# Designing a minibinder for a putative polysaccharide deacetylase

An arginine reaches out from a loop of our target, a putative polysaccharide deacetylase, and meets two acidic side chains of a 63-residue helical minibinder at once.

Target sequence: MISSFATGMYVGLGAAAAAGLAAGGFFYASLWPGSRIFGEALTAPARPGELALTFDDGPNATWTPRLLDALAHHDVRATFFLLGSRAEAEPDLVRRIAAGGHSIGNHSWSHPNLARTRAHRIREELARTKTALEQITGKPVRFFRPPFGARRPAVFRIARALGLEPVMLNAMTSDWRDPSTARIADNLAKKIDRLHKRGLAANIVLHDGGHDDPNANREPSVMAAEMLIQQYKSTHCFVTLDAWV

Starting binder: MSRRERAAFRKYFRLLARLDRVEARGGSEAELDRASNLISEFLNELKKNPDDPVAKAFAALGV

Backbone model:
Amino acid sequence: MISSFATGMYVGLGAAAAAGLAAGGFFYASLWPGSRIFGEALTAPARPGELALTFDDGPNATWTPRLLDALAHHDVRATFFLLGSRAEAEPDLVRRIAAGGHSIGNHSWSHPNLARTRAHRIREELARTKTALEQITGKPVRFFRPPFGARRPAVFRIARALGLEPVMLNAMTSDWRDPSTARIADNLAKKIDRLHKRGLAANIVLHDGGHDDPNANREPSVMAAEMLIQQYKSTHCFVTLDAWV
Amino acid sequence: MSRRERAAFRKYFRLLARLDRVEARGGSEAELDRASNLISEFLNELKKNPDDPVAKAFAALGV
């Protein structure tokens, strides 16, 4: 009696422990921006030497104009993932982004963590933003990036049902909280150089807005973007995400 | 990655899966609210101790 029952318990406990440890590691790796466990998303193609500068949480009345000036000065196009609530407040600035030849993506309406958001609400956040951005610019909006990178399968499924291609990233730093322009640029340059050695393009994330503080200082992020342009413009090609679809 | 960190990521995915399952079966408003709140409670608890290695591991992923 005890040997058969005890053997089953022993095997079950060992299997559960091993599966728990492996599942933990698997789940950690699954949260990386390049993971496909939540569905396919655009990260970056095997195009070494291509860089996509992308900016989240705009438009911002203070920092987005300065960023646009810097991009225009260097003749560089970028991709902006805009919050619907901020775009509604700054429609002329959204039109200026589009007129500058930049790509515009959907970053939700209010920047919620969509992984903990119910499907009905996810749909409302994304659809409202898509409609607002398309009404302002007169152009289709076809990219979506999740706030916080936060995902579950419903997020990408709903985005695709709305005609939005999910976009992740492969080069980021904590630019929104780092006061040092030089450190932001250096950290991203290290990631860019590593990606290039791996034969990959770089999908670079910076922030020109603050989802929780419209007065957030984004000067370090704007200046770091300009430093990266100056560092790479002679050896790399800056593209919008439209080049990768 | 430590055992605590792996356990925390496994729990996070289990909570995400719970919300997805409740939605897929057309669960009640109370079931949907409970599943969503469990995710929020988990993440809010991490924010209380930002120096905890588990909280730092989640922050490094942008979650």
């Amino acid at each position: 009696m005890i040997s058969s029952f005890a053997t089953g318990m022993y095997v079950g406990l060992g299997a559960a422990a091993a599966a728990g440890l492996a599942a933990g590691g698997f789940f950690y790796a699954s949260l990386w921006p390049g993971s496909r466990i939540f569905g396919e998303a655009l990260t970056a193609p095997a195009r070494p030497g291509e860089l996509a500068l992308t900016f989240d949480d705009g438009p911002n009345a203070t920092w987005t104009p300065r960023l646009l000036d810097a991009l225009a000065h260097h003749d560089v196009r970028a991709t902006f993932f805009l919050l619907g609530s901020r775009a509604e407040a700054e429609p002329d600035l959204v039109r200026r982004i589009a007129a500058g030849g930049h790509s515009i993506g959907n970053h939700s309406w209010s920047h919620p963590n969509l992984a903990r958001t119910r499907a009905h609400r996810i749909r409302e956040e994304l659809a409202r933003t898509k409609t607002a951005l398309e009404q302002i610019t007169g152009k289709p909006v076809r990219f979506f990036r999740p706030p916080f990178g936060a995902r579950r399968p419903a997020v990408f499924r709903i985005a695709r049902a709305l005609g939005l291609e999910p976009v992740m990233l492969n080069a980021m730093t904590s630019d929104w909280r780092d006061p040092s322009t030089a450190r932001i640029a250096d950290n991203l340059a290290k990631k860019i150089d590593r990606l290039h050695k791996r034969g990959l393009a770089a999908n670079i994330v910076l922030h020109d807005g603050g989802h929780d503080d419209p007065n957030a200082n984004r000067e370090p992020s704007v200046m770091a973007a300009e430093m990266l342009i100056q560092q790479y413009k002679s050896t790399h090609c800056f593209v919008t995400l439209d080049a990768w679809v | 990655m430590s055992r605590r960190e792996r356990a925390a990521f496994r729990k996070y995915f289990r909570l995400l899966a719970r919300l997805d399952r409740v939605e897929a079966r057309g669960g009640s408003e109370a079931e949907l609210d409970r599943a969503s709140n469990l995710i929020s409670e988990f993440l809010n608890e991490l924010k209380k101790n930002p120096d905890d290695p588990v909280a730092k591991a989640f922050a490094a992923l942008g979650v």

Every structure and outcome here is a computer prediction, with no laboratory measurement behind it. Each candidate is built from and compared with the best design so far, called the template.

## The arginine-bearing loops

Binder Leu19 rests against target Arg116 and Arg152. Does L19D weaken the interaction?

Result: Yes, the predicted interaction weakens. The model cannot place the binder reliably, suggesting that nonpolar contact with these arginines matters more here than an opposite charge.

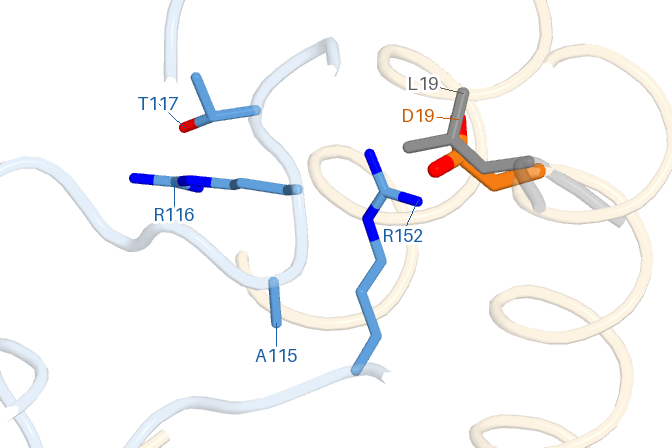
L19D overlaid on the template's pose, with the old side chain gray, the new one orange, and target residues, including Arg116 and Arg152, blue. Here and below, any dashes link polar atoms that lie close in one sampled model; the discussion ignores those that don't recur across predictions.

Binder Leu43, in helix 2, only grazes target Asn113 and Arg116. Would you keep L43Q or drop it?

Result: Either way; predicted binding hardly shifts, and the template stays. Glutamine gains a hydrogen bond to Arg116, to no evident benefit.

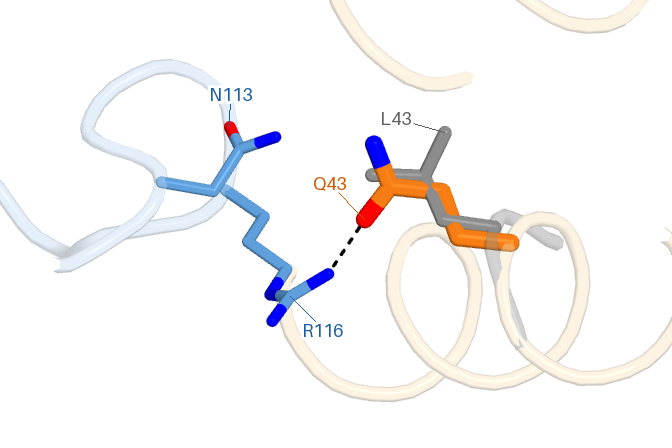
L43Q beside target Asn113 and Arg116.

Binder Glu29, also in helix 2, forms a salt bridge with target Arg118. Does E29W give better affinity than the template has?

Result: No, poorer predicted affinity. No convincing binding mode emerges, plausibly because tryptophan cannot replace the charge pair.

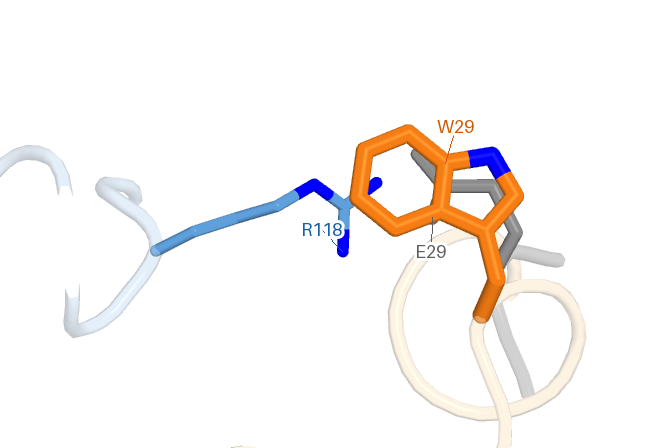
E29W beside target Arg118.

## Helix 1 and its partners

Binder Phe13 nestles among target Phe27, Ser30, Leu31, Ile37 and Phe38. Is F13A expected to enhance or reduce affinity?

Result: It is expected to enhance it, and joins the template. Alanine just brushes target Tyr28 and Trp32, while the binder shifts and its Leu16 picks up Tyr28. Removing the ring may let the helix sit more favorably.

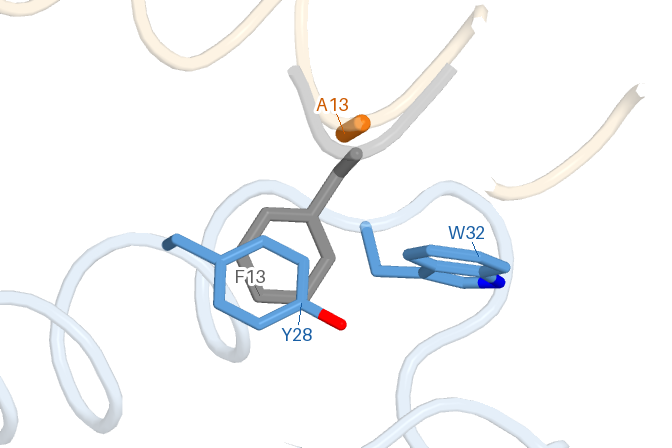
F13A near target Tyr28 and Trp32, with the old binder overlaid on the new pose.

Binder Asp20 pairs with target Arg152, touches Pro153 and hydrogen-bonds to the Ala154 backbone. Binder Ala57, in helix 3, has no lasting target contact. Would D20E with A57R help or hurt?

Result: Help, the model predicts, and both carry forward. In a shifted pose, Glu20 keeps those contacts, touches target Trp32 and adds a salt bridge to Arg157. Arg57 finds no steady partner. Glutamate's longer reach is a plausible explanation, but this candidate cannot separate the two substitutions.

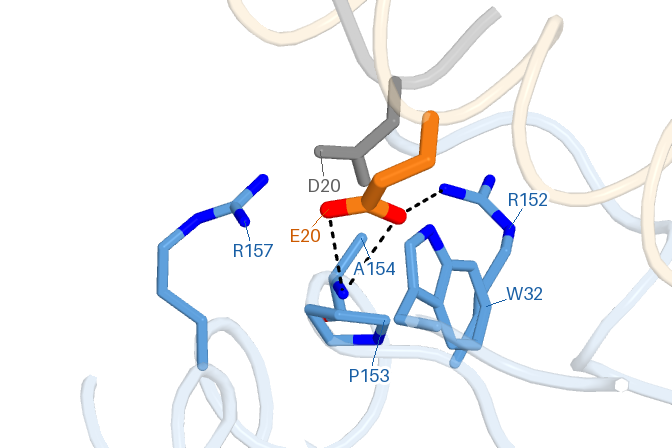
D20E among target Trp32, Arg152, Pro153, Ala154 and Arg157.

## Around target Arg116 and Arg152

Binder Leu43 now lies against target Arg116. Does L43Q weaken the interaction in this template?

Result: Yes, the predicted interaction weakens sharply. Glutamine again hydrogen-bonds to Arg116, but the binder moves, losing its Glu20 bridge to target Arg157 and its Leu61 backbone hydrogen bond to target Asn113. Those losses may outweigh the local gain.

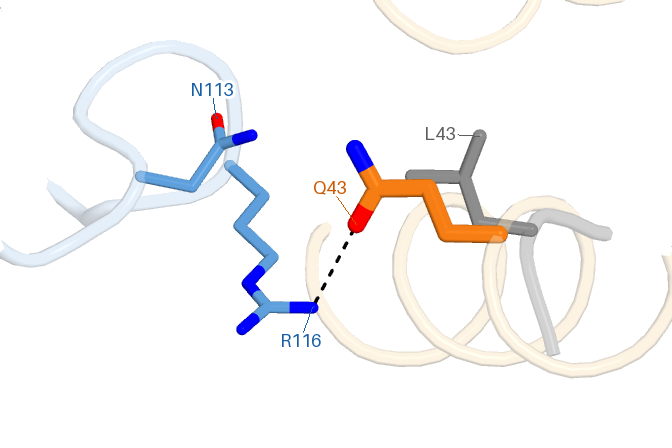
L43Q near target Asn113 and Arg116, with the old binder overlaid on the new pose.

In helix 1, binder Phe9 now lacks a steady contact, while Glu20 bridges target Arg152 and Arg157. Would you keep or drop F9Y with E20D?

Result: Drop it; predicted binding suffers. The pose changes, Tyr9 meets target Phe27, and Asp20 lacks the contacts with Arg157 and Trp32. This fits a need for the longer acid, although the tyrosine could also be responsible.

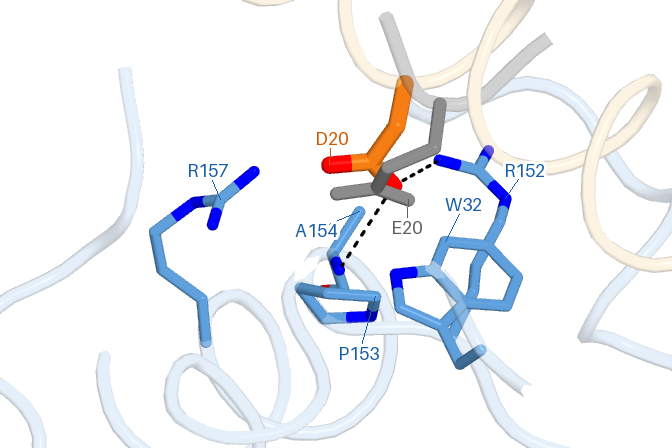
E20D among target Trp32, Arg152, Pro153, Ala154 and Arg157.

Binder Tyr12, in helix 1, lightly touches target Asn113 and Arg116. Does Y12R improve on the template's affinity?

Result: No, predicted affinity is far poorer. The binder has no dependable placement, perhaps because Arg116 repels the added positive charge.

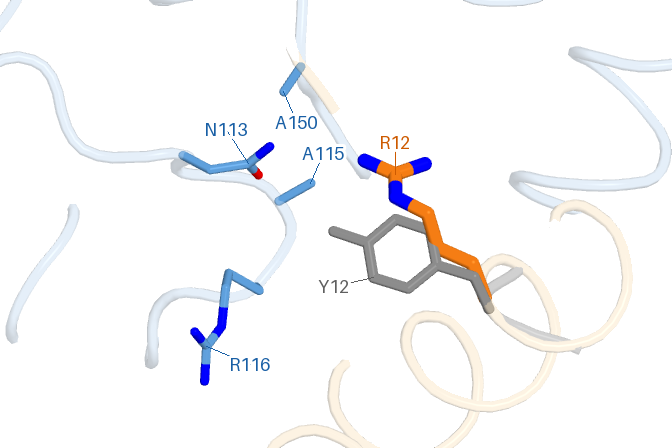
Y12R overlaid on the template's pose near target Asn113 and Arg116.

Binder Leu19 leans on target Arg152. Is L19F expected to enhance or reduce affinity?

Result: It is expected to reduce it greatly, and the complex is left poorly defined. Since aspartate also fares badly, this position seems to favor a nonpolar side chain of moderate size.

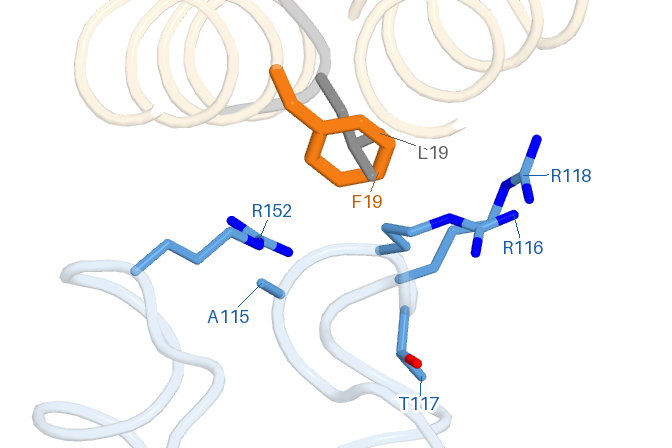
L19F near target Arg116, Arg118 and Arg152.

With binder Leu19 still against target Arg152, and binder Arg57 still without a steady partner, would L19F plus R57L help or hurt?

Result: Hurt, and badly, in the prediction. Again no trustworthy pose appears. The ring may crowd the interface, and changing position 57 does not rescue it.

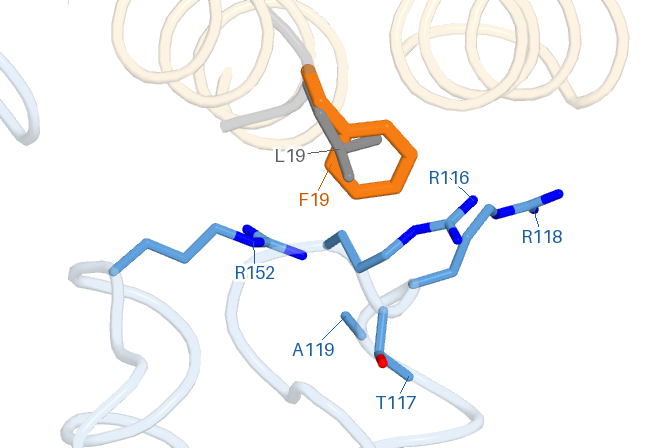
L19F overlaid on the template's pose near target Arg116, Ala119 and Arg152.

Binder Glu20 engages target Arg152, Arg157 and the Ala154 backbone. Does E20F weaken the interaction?

Result: Yes, the modelled interaction is much weaker. The binder's position becomes uncertain, probably because phenylalanine can supply neither the salt bridges nor the hydrogen bond.

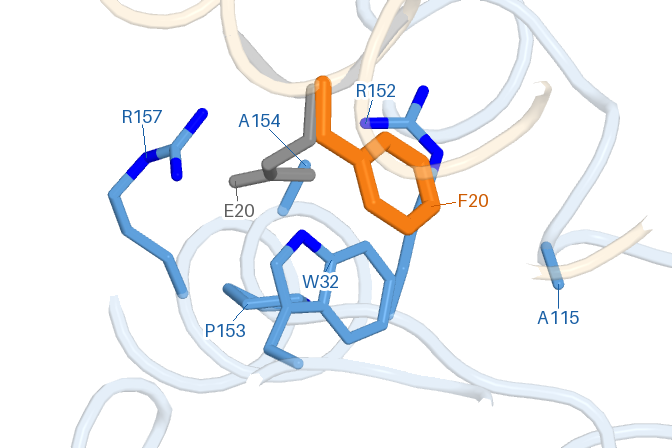
E20F overlaid on the template's pose near target Trp32, Arg152, Ala154 and Arg157.

## Target Arg118 and the neighboring salt bridges

Binder Ser36, in helix 2, skims target Arg118. Would you keep S36W or drop it?

Result: Drop it; predicted binding suffers heavily. The model finds no reliable arrangement, which suggests too little room for tryptophan.

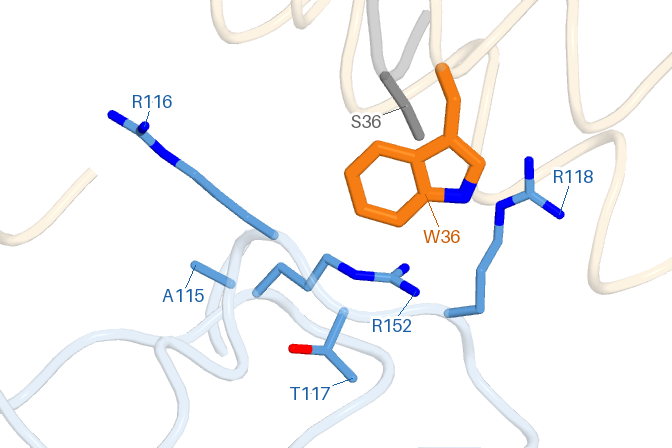
S36W near target Arg116, Arg118 and Arg152.

One turn away, binder Leu32 sits against target Arg118. Does L32R give better affinity than the template has?

Result: Yes, better predicted affinity, making this the new template. Arg32 lies against Arg118 despite their like charges, and the pose adjusts so that binder Ser36 meets Arg118 more fully. Arginines can stack, but the contacts do not clearly explain the gain.

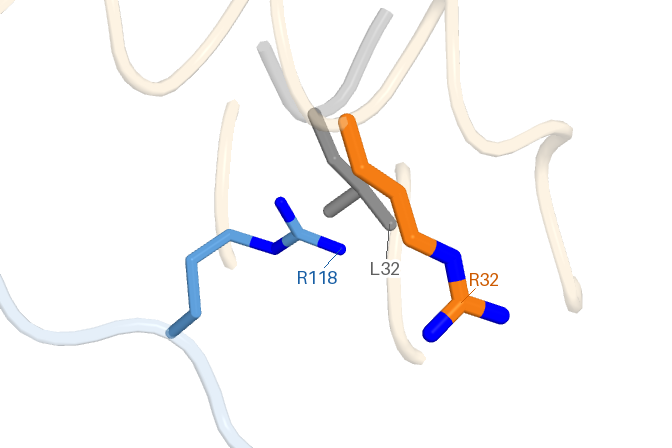
L32R beside target Arg118.

Binder Glu23, in helix 1, pairs with target Arg152 and hydrogen-bonds to the Ala119 backbone, while binder Ser36 touches target Arg118. Is E23L with S36D expected to enhance or reduce affinity?

Result: A large reduction is expected, with no clear binding mode. Losing Glu23's polar contacts is a likely cause, though aspartate may also fit poorly at 36.

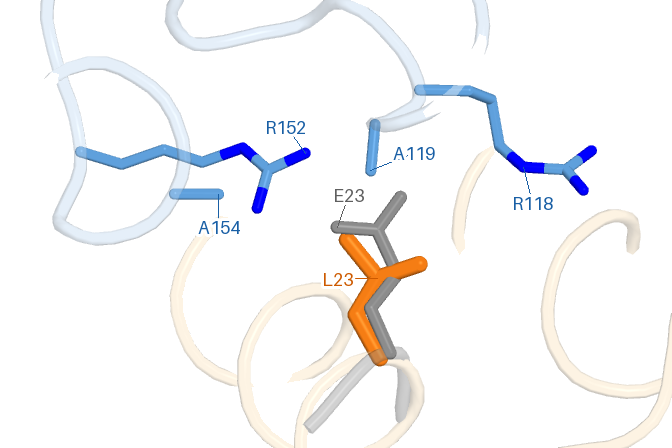
E23L overlaid on the template's pose near target Arg118, Ala119 and Arg152.

Binder Glu20 still bridges target Arg152 and Arg157. Would E20F help or hurt now that the template carries Arg32?

Result: Hurt, severely, according to the model. Placement is again unreliable, reinforcing the inference that this spot needs an acid.

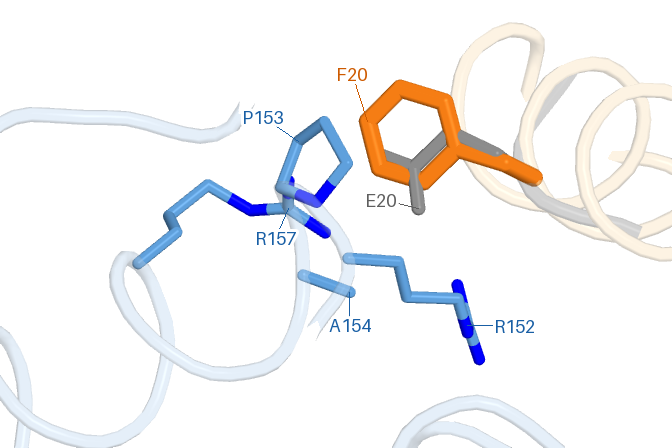
E20F overlaid on the template's pose near target Arg152, Pro153, Ala154 and Arg157.

## Helices 2 and 3, from target Asn113 to Arg118

Binder Leu43 now makes only glancing contact with target Arg116, and binder Leu61, in helix 3, has a backbone hydrogen bond to target Asn113. Does L43Q with L61M weaken the interaction?

Result: No, the predicted interaction tightens, and both enter the template. The pose shifts, Gln43 hydrogen-bonds to Arg116, and Met61 preserves the backbone bond. Gln43 makes that same bond in the neutral and harmful candidates above, so the bond alone cannot explain the gain. Methionine, the Arg32 background or the combination may matter.

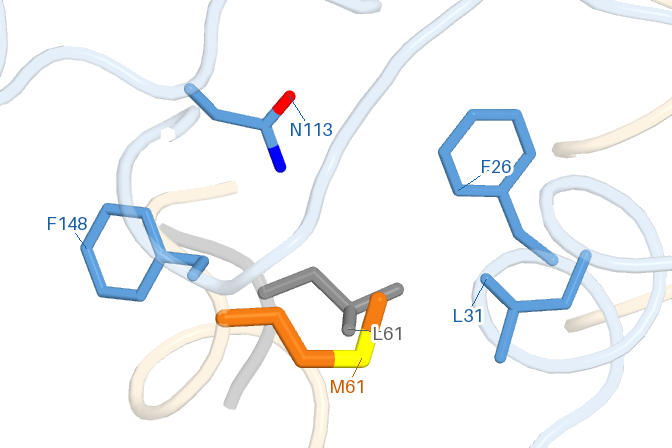
L61M among target Phe26, Leu31, Asn113 and Phe148.

Binder Arg32 lies alongside target Arg118. Would you keep R32P or drop it?

Result: Either way; predicted binding is about the same, so the template retains arginine. Proline still touches Arg118, and binder Glu23 gains a salt bridge to it, possibly offsetting proline's usual cost in a helix. Positive charge at 32 appears unnecessary.

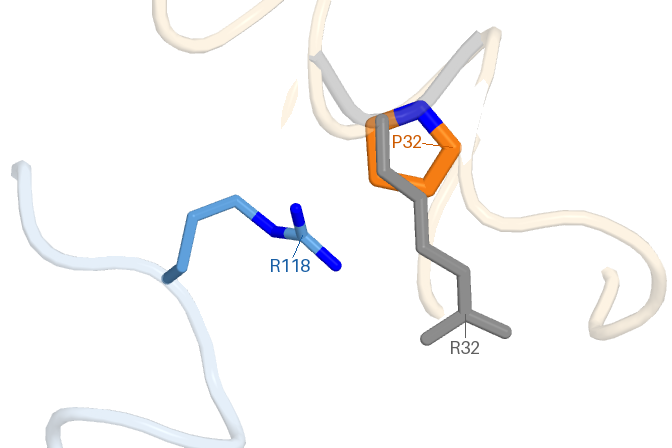
R32P beside target Arg118, with the old binder overlaid on the new pose.

## What this target wants from a binder

The best design carries F13A, D20E, L32R, L43Q, A57R and L61M. Its interface is modelled with confidence, and it is predicted to bind far better than the starting binder.

Final binder: MSRRERAAFRKYARLLARLERVEARGGSEAERDRASNLISEFQNELKKNPDDPVAKRFAAMGV

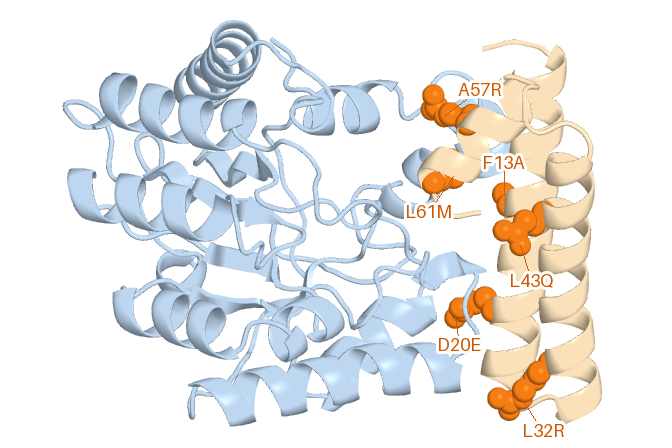
The final complex, with the target pale blue, the binder pale orange and side chains that differ from the start as orange spheres.

The predictions favor well-placed acids facing the target's arginines. Binder Glu20 spans Arg152 and Arg157, Glu23 also pairs with Arg152, and both hydrogen-bond to the target backbone. Binder Glu29 and the untested Asp33 hold Arg118.

Beside these charges, the favored packing comes from moderate or small binder side chains: leucine at 19, alanine at 13 and serine at 36. Binder Leu16, Ile39 and Ser40 also contact target Arg116, though none is varied. Position 32 accepts arginine or proline, while Gln43 is favored only in the company of Met61 and Arg32.

The predictions argue against aromatic rings at binder positions 19, 20, 29 and 36, and against arginine at 12. They also caution against adding an acid merely because an arginine is close: at 19, leucine does better than aspartate.